# Editing a minibinder against an isochorismatase family protein

The target is an isochorismatase family protein from Gammaproteobacteria.

Target sequence: MLEQSRCGLLVVDMQGSLARQILDSDRVIANVRLMIKSAEILEMPVVTLEQYPKGLGPTVDELQQQLFEEPRRKTSFNGIQHEAIEKALLDTDRRQWLVCGIESHIGVYQTTMGLLGAGFEAEVIADGVSARHPIDTQVALEKCRSQGAGITTVEMCLYELMATSLNEHFREILPLIKAHQG

Starting binder: GVEEAYEKVERIAREAAREAEAEAEELNADPGATEAERERRRANAEQGVRDLVAWLMYVIVLPAMQQ

Modelled complex:
Amino acid sequence: MLEQSRCGLLVVDMQGSLARQILDSDRVIANVRLMIKSAEILEMPVVTLEQYPKGLGPTVDELQQQLFEEPRRKTSFNGIQHEAIEKALLDTDRRQWLVCGIESHIGVYQTTMGLLGAGFEAEVIADGVSARHPIDTQVALEKCRSQGAGITTVEMCLYELMATSLNEHFREILPLIKAHQG
Amino acid sequence: GVEEAYEKVERIAREAAREAEAEAEELNADPGATEAERERRRANAEQGVRDLVAWLMYVIVLPAMQQ
């Protein structure tokens, strides 16, 4: 079960024109934005990855505007392959990582496998990931699950994290969930 | 066109390769690094550039071929 004090949010490669071309892009971007806002209210670290933004562009503005910390650059699909990124995660002392971003079957899948291989717990936010074709997301989620990753949704993980939270966290997050549904 | 797209990918890949090699060698300068660690860092740098090239070809070159 997710525990607020052990959990962080990892946002993978929500960059440039591709983030606008994946299936249901506006909804996925809005879901990731809600997760970033909620993580910050819950005082959970948010680590945002970018694959070589000089070539692929920066994180989309809707998300960039919400970030307290600069995105971290990598060249690989697997973010954990970069020592500086793995060190950044270890420095948070958080062992549980919620994963969202694009593409489900490339950067998201490979980074999730990297997290598991490095000894982290990982849960993929099913409505916070996407790809250009629905079958790629479907197969990626099943493969992540078969390899020991958890599968969750925005609302599912937020209620789980709030289970041990203070009342002020609950008061701040519930209106965001309600507005997001409307 | 397509030729311009290929040239752009090559330029980006060369810059990324130089950066990744420099990062690996900076880490490998640590006197505590083992030879196995140094080899792994170089291999990871090379794999990262290959990942990037594969994606750049898809994102930049493929659309240019469709024009």

All structures and binding effects here are model predictions, so experiments might show something different.

## Design 1: phenylalanine in place of Ile12, tyrosine in place of Glu23

Q: On the binder's first helix, Ile12 rests against target Tyr52 and Gly55, and Glu23 forms a salt bridge with target Arg73. Relative to the start, is this variant a tighter or a looser binder?

A: Neither; predicted affinity is about the same. Phe12 keeps those neighbours and adds target Lys54, while Tyr23 trades the salt bridge for contacts with target His82 and Ala84. Binder Glu19 loses touch with target Tyr52, so gains and losses may cancel. The start remains the working design.

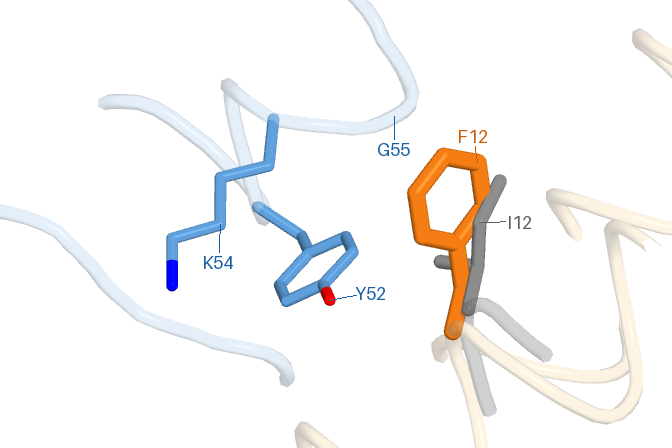
Phenylalanine (orange) in place of Ile12 (gray), with target Tyr52, Lys54 and Gly55 (blue). Dashes in these pictures mark polar contacts in a single prediction; a bond that most other predictions lack is treated as absent in the text.

## Design 2: valine in place of Ala24

Q: Binder Ala24, on the first helix, has no lasting contact with the target. Any binding penalty from valine here?

A: None is predicted, and no bonus either. Valine also makes no steady contact, which probably explains the indifference. Alanine stays.

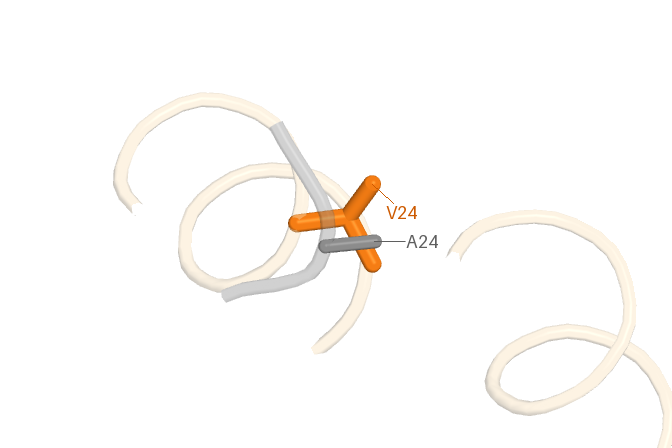
Valine in place of Ala24, with no target residue close enough to draw.

## Design 3: methionine in place of Glu19, arginine in place of Leu56

Q: Binder Glu19 hydrogen-bonds to target Tyr52 and pairs with target Lys54. Binder Leu56, on the second helix, meets the target's own Leu56. Do these edits improve binding?

A: No, predicted binding is far worse, and both are dropped. The binder cannot be placed reliably, so its contacts are unknown. Losing a salt bridge or putting a charge against a hydrophobic patch could each be responsible.

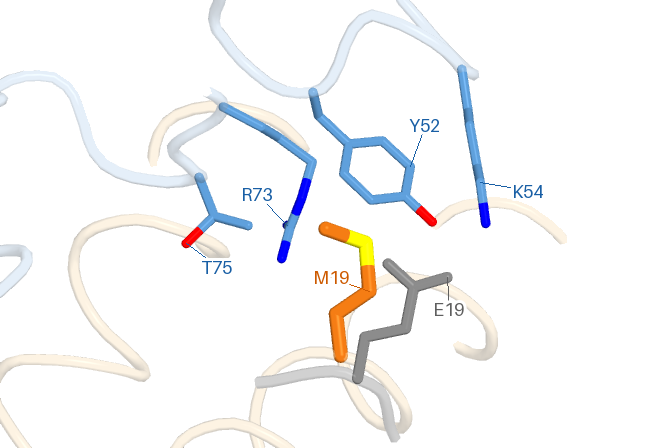
Methionine in place of Glu19, overlaid on the earlier design's pose, with target Tyr52 and Lys54.

## Design 4: tryptophan in place of Ala16

Q: Binder Ala16, on the first helix, lies against target Tyr52 and hydrogen-bonds to it through the backbone. Is the tryptophan variant tighter or looser than the working design?

A: Far looser, by prediction, with no dependable bound arrangement. Such a close approach probably leaves no room for a large ring. Alanine stays.

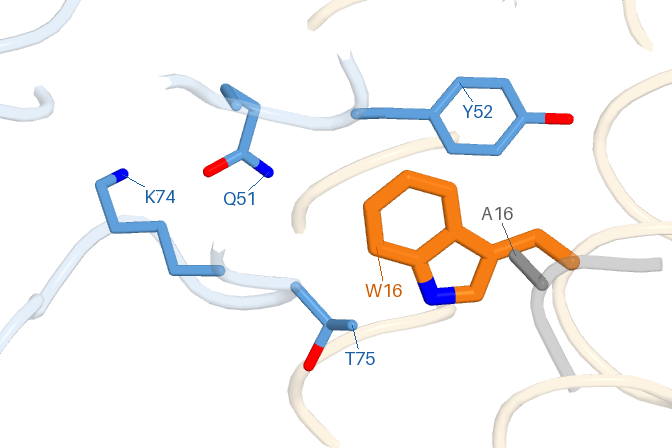
Tryptophan in place of Ala16, with target Gln51, Tyr52 and Thr75.

## Design 5: proline in place of Asp51

Q: Binder Asp51, on the second helix, touches target Ser76 and Phe77 and hydrogen-bonds to the latter's backbone. Any binding penalty from proline?

A: Yes, a large predicted penalty, so aspartate stays. How this variant would dock is uncertain, but proline lacks the hydrogen-bonding side chain and may distort the helix.

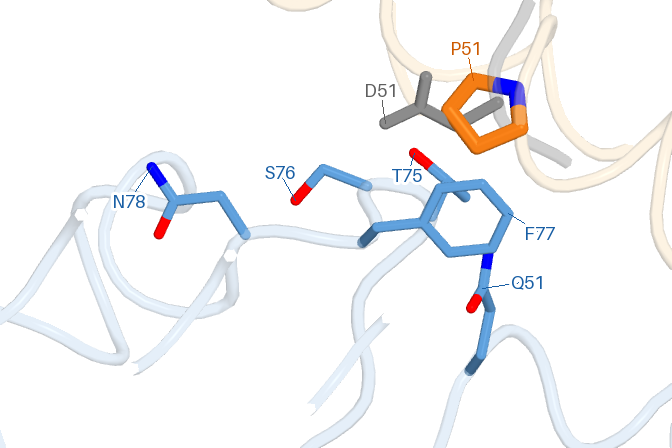
Proline in place of Asp51, with target Ser76, Phe77 and Asn78.

## Design 6: arginine in place of Tyr58, tyrosine in place of Ile60

Q: On the binder's second helix, Tyr58 leans on target Arg132 and hydrogen-bonds to it, while Ile60 has no steady partner. Do these edits improve binding?

A: Yes, predicted binding improves, and this becomes the working design. Arg58 forms a salt bridge with target Glu103, despite the like charge of nearby target Arg132. Tyr60 hydrogen-bonds to the backbone of target Gly55. Either edit, or both, could supply the gain.

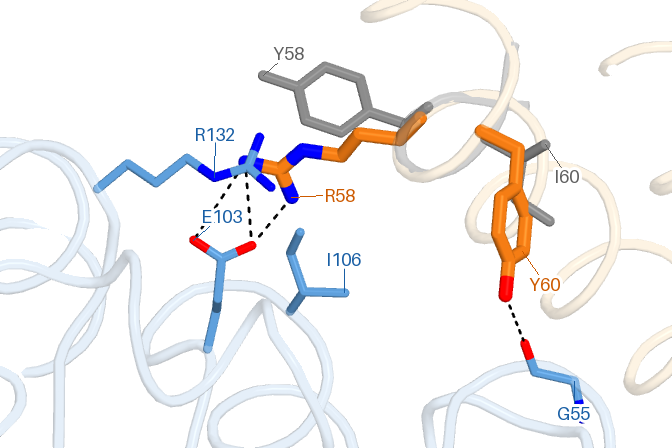
Arginine in place of Tyr58 and tyrosine in place of Ile60, with target Gly55, Glu103 and Arg132.

## Design 7: proline in place of Glu19

Q: Binder Glu19 links the first helix to target Tyr52 and Lys54. Is the proline variant tighter or looser than the working design?

A: Much looser in the model, so glutamate stays. Pro19 holds no steady contact, and binder Glu15 also loses its salt bridge to target Lys54. Lost charge pairing and a disturbed helix may both contribute.

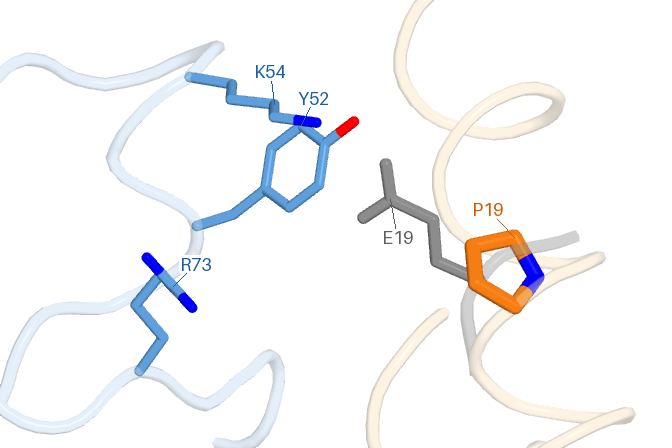
Proline in place of Glu19, with target Tyr52, Lys54 and Arg73.

## Design 8: histidine in place of Gly48

Q: Binder Gly48, on the second helix, only grazes target Thr75, Ser76 and Gln81. Any binding penalty from histidine?

A: Yes, a heavy computed penalty. His48 presses against all three, but binder Asn44 loses its hold on target Gln81. The added bulk may wedge the surfaces apart. Glycine stays.

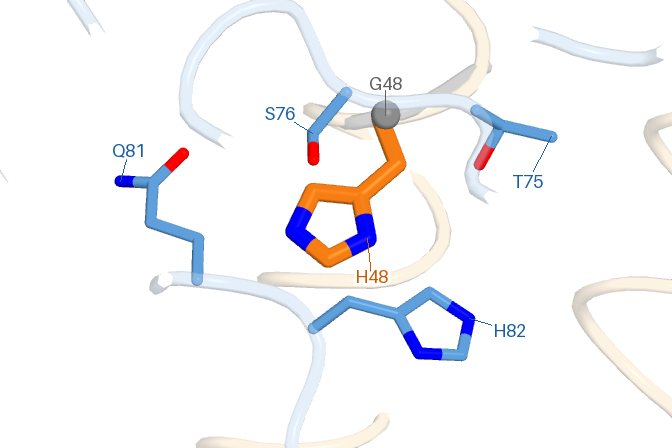
Histidine in place of Gly48, with target Thr75, Ser76 and Gln81.

## Design 9: histidine in place of Asp51, phenylalanine in place of Val59

Q: Binder Asp51 holds the target's loop at Ser76 and Phe77, and binder Val59 touches target Leu56. Do these edits improve binding?

A: No, they make predicted binding worse, and neither is kept. His51 preserves the loop contacts, and Phe59 adds target Ser17 and Leu18, though binder Leu52 leaves target Thr75. The contacts do not clearly explain the decline.

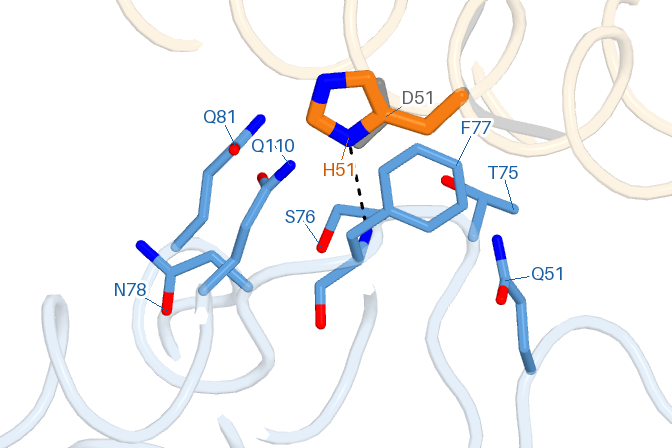
Histidine in place of Asp51, with target Ser76, Phe77 and Asn78.

## Design 10: glutamate in place of Ala20

Q: Binder Ala20, on the first helix, makes no sustained target contact. Is the glutamate variant tighter or looser than the working design?

A: Tighter, by prediction, and the edit is carried forward. Glu20 forms a salt bridge with target Arg73 and rests on target Thr75. The longer, acidic side chain apparently reaches a positive charge that alanine cannot use.

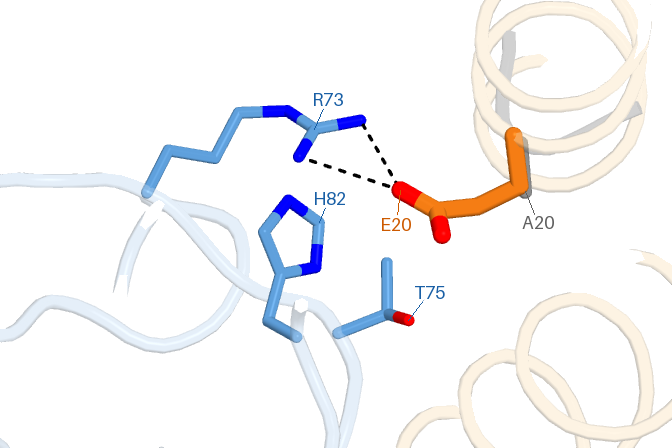
Glutamate in place of Ala20, with target Arg73, Thr75 and His82.

## Design 11: leucine in place of Gln47

Q: Binder Gln47, on the second helix, lies against target Gln81. Any binding penalty from leucine?

A: Essentially none is predicted, and no bonus either. Leu47 only brushes target Gln81, suggesting that this contact contributes little. Glutamine stays.

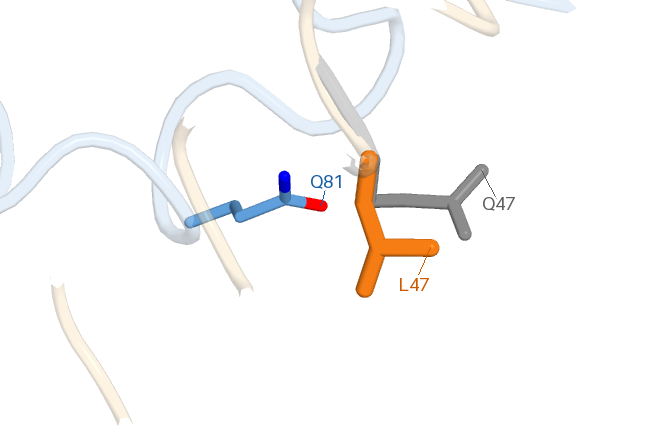
Leucine in place of Gln47, with target Gln81.

## Design 12: aspartate in place of Gln47

Q: Binder Gln47 again starts beside target Gln81. Does aspartate improve binding?

A: No, it is roughly neutral in the model and is not kept. Asp47 also makes only glancing contact. With amide, hydrophobic and acidic side chains faring alike, this position appears tolerant.

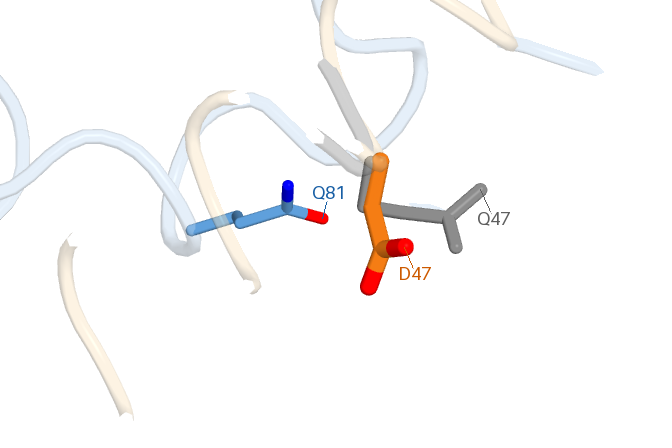
Aspartate in place of Gln47, with target Gln81.

## Design 13: tryptophan in place of Glu15, threonine in place of Glu20

Q: Binder Glu15 and Glu20 form salt bridges with target Lys54 and Arg73, respectively. Is this variant tighter or looser than the working design?

A: Far looser, as computed, so both glutamates stay. Trp15 skims target Tyr52, and Thr20 still touches target Thr75. Losing both salt bridges is the likely cause, though each edit's share is unknown.

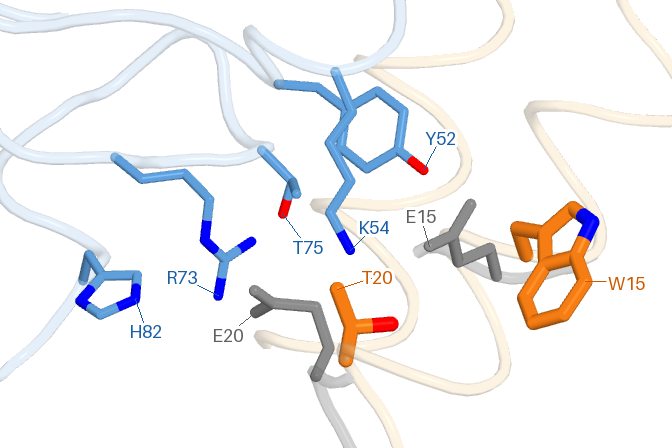
Tryptophan in place of Glu15 and threonine in place of Glu20, with target Tyr52, Lys54, Arg73 and Thr75.

## Design 14: glutamine in place of Asp51

Q: Binder Asp51 sits against target Ser76 and Phe77. Any binding penalty from glutamine?

A: Yes, a predicted penalty, so aspartate stays. Binder Gln51 keeps the hydrogen bond to target Phe77 but leaves target Ser76, and binder Gly48 loses its backbone hydrogen bond to target Thr75. This loop may prefer aspartate's short reach and negative charge.

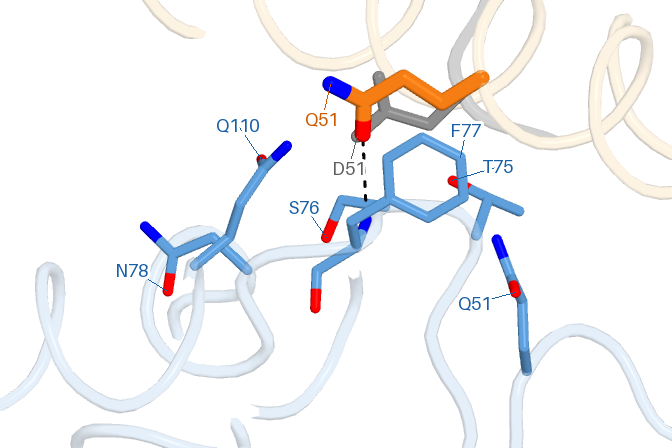
Glutamine in place of Asp51, with target Thr75, Ser76 and Phe77.

## Design 15: threonine in place of Trp55

Q: Binder Trp55, on the second helix, spreads across target Leu18, Gln51, Leu56, Phe77, Glu103 and Ile106. Does threonine improve binding?

A: Yes, modelled binding improves, and the edit joins the working design. Thr55 still touches target Leu56 and hydrogen-bonds to target Gln51. Binder Leu52 now reaches both, and binder Val59 reaches target Leu18. Removing the bulky ring may let the helix settle closer.

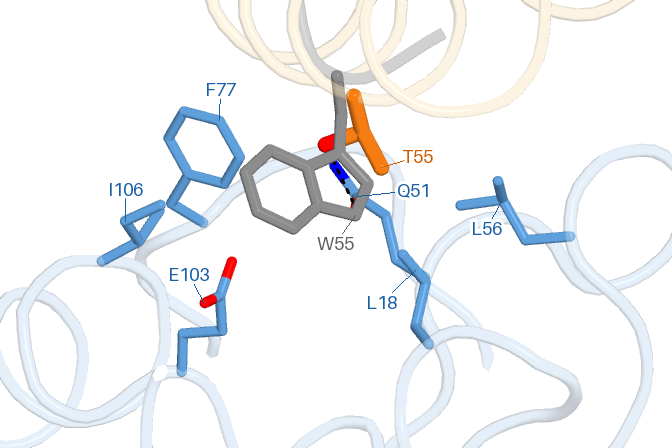
Threonine in place of Trp55, with target Leu18, Gln51, Leu56 and Phe77.

## Design 16: lysine in place of Arg40, leucine in place of Asp51

Q: On the binder's second helix, Arg40 hardly reaches target Glu83, while Asp51 hydrogen-bonds to the backbone of target Phe77. Is this variant tighter or looser than the working design?

A: Looser, by prediction, and both edits are dropped. Lys40 has no steady partner, and Leu51 touches the loop without the hydrogen bond. Binder Asn44 and Gly48 also lose backbone hydrogen bonds to the target. Removing aspartate is the likelier cause, though this pair does not isolate it.

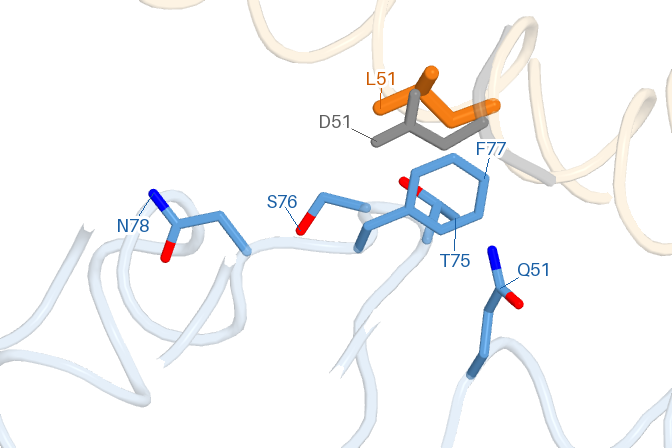
Leucine in place of Asp51, with target Thr75, Ser76 and Phe77.

## The final design

Design 15 is the best overall and is predicted to bind far better than the start. It carries glutamate in place of Ala20, threonine in place of Trp55, arginine in place of Tyr58 and tyrosine in place of Ile60.

Final sequence: GVEEAYEKVERIAREAAREEEAEAEELNADPGATEAERERRRANAEQGVRDLVATLMRVYVLPAMQQ

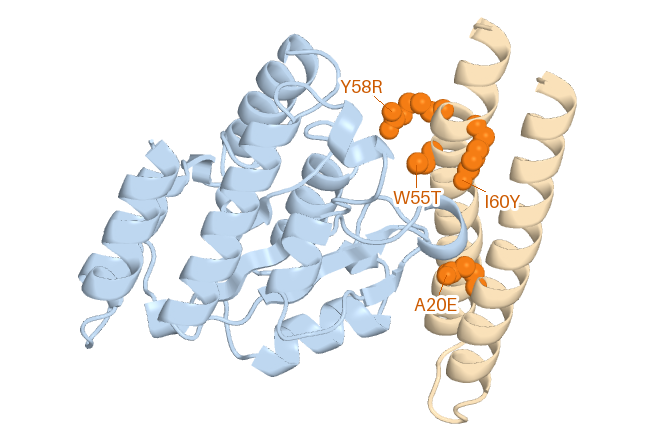
The final complex, with the target pale blue, the binder pale orange and side chains that differ from the start as orange spheres.

## What this target wants from a binder

On the binder's first helix, the predictions favor glutamates at 15, 19 and 20, facing target Lys54 and Arg73, and a small residue at 16 against target Tyr52.

On the second helix, they favor glycine at 48 and aspartate at 51 beside the target's Thr75–Phe77 loop. At 55 they prefer small, hydrogen-bonding threonine to tryptophan, with hydrophobic binder Leu52, Leu56 and Val59 around target Leu56. Binder Arg58 and Tyr60 are favored as a pair, reaching target Glu103 and Gly55.

Binder positions 24 and 47 appear tolerant. The predictions argue against bulk at 16 or 48, proline at 19 or 51, and edits that strip the salt bridges made by binder Glu15, Glu19 and Glu20.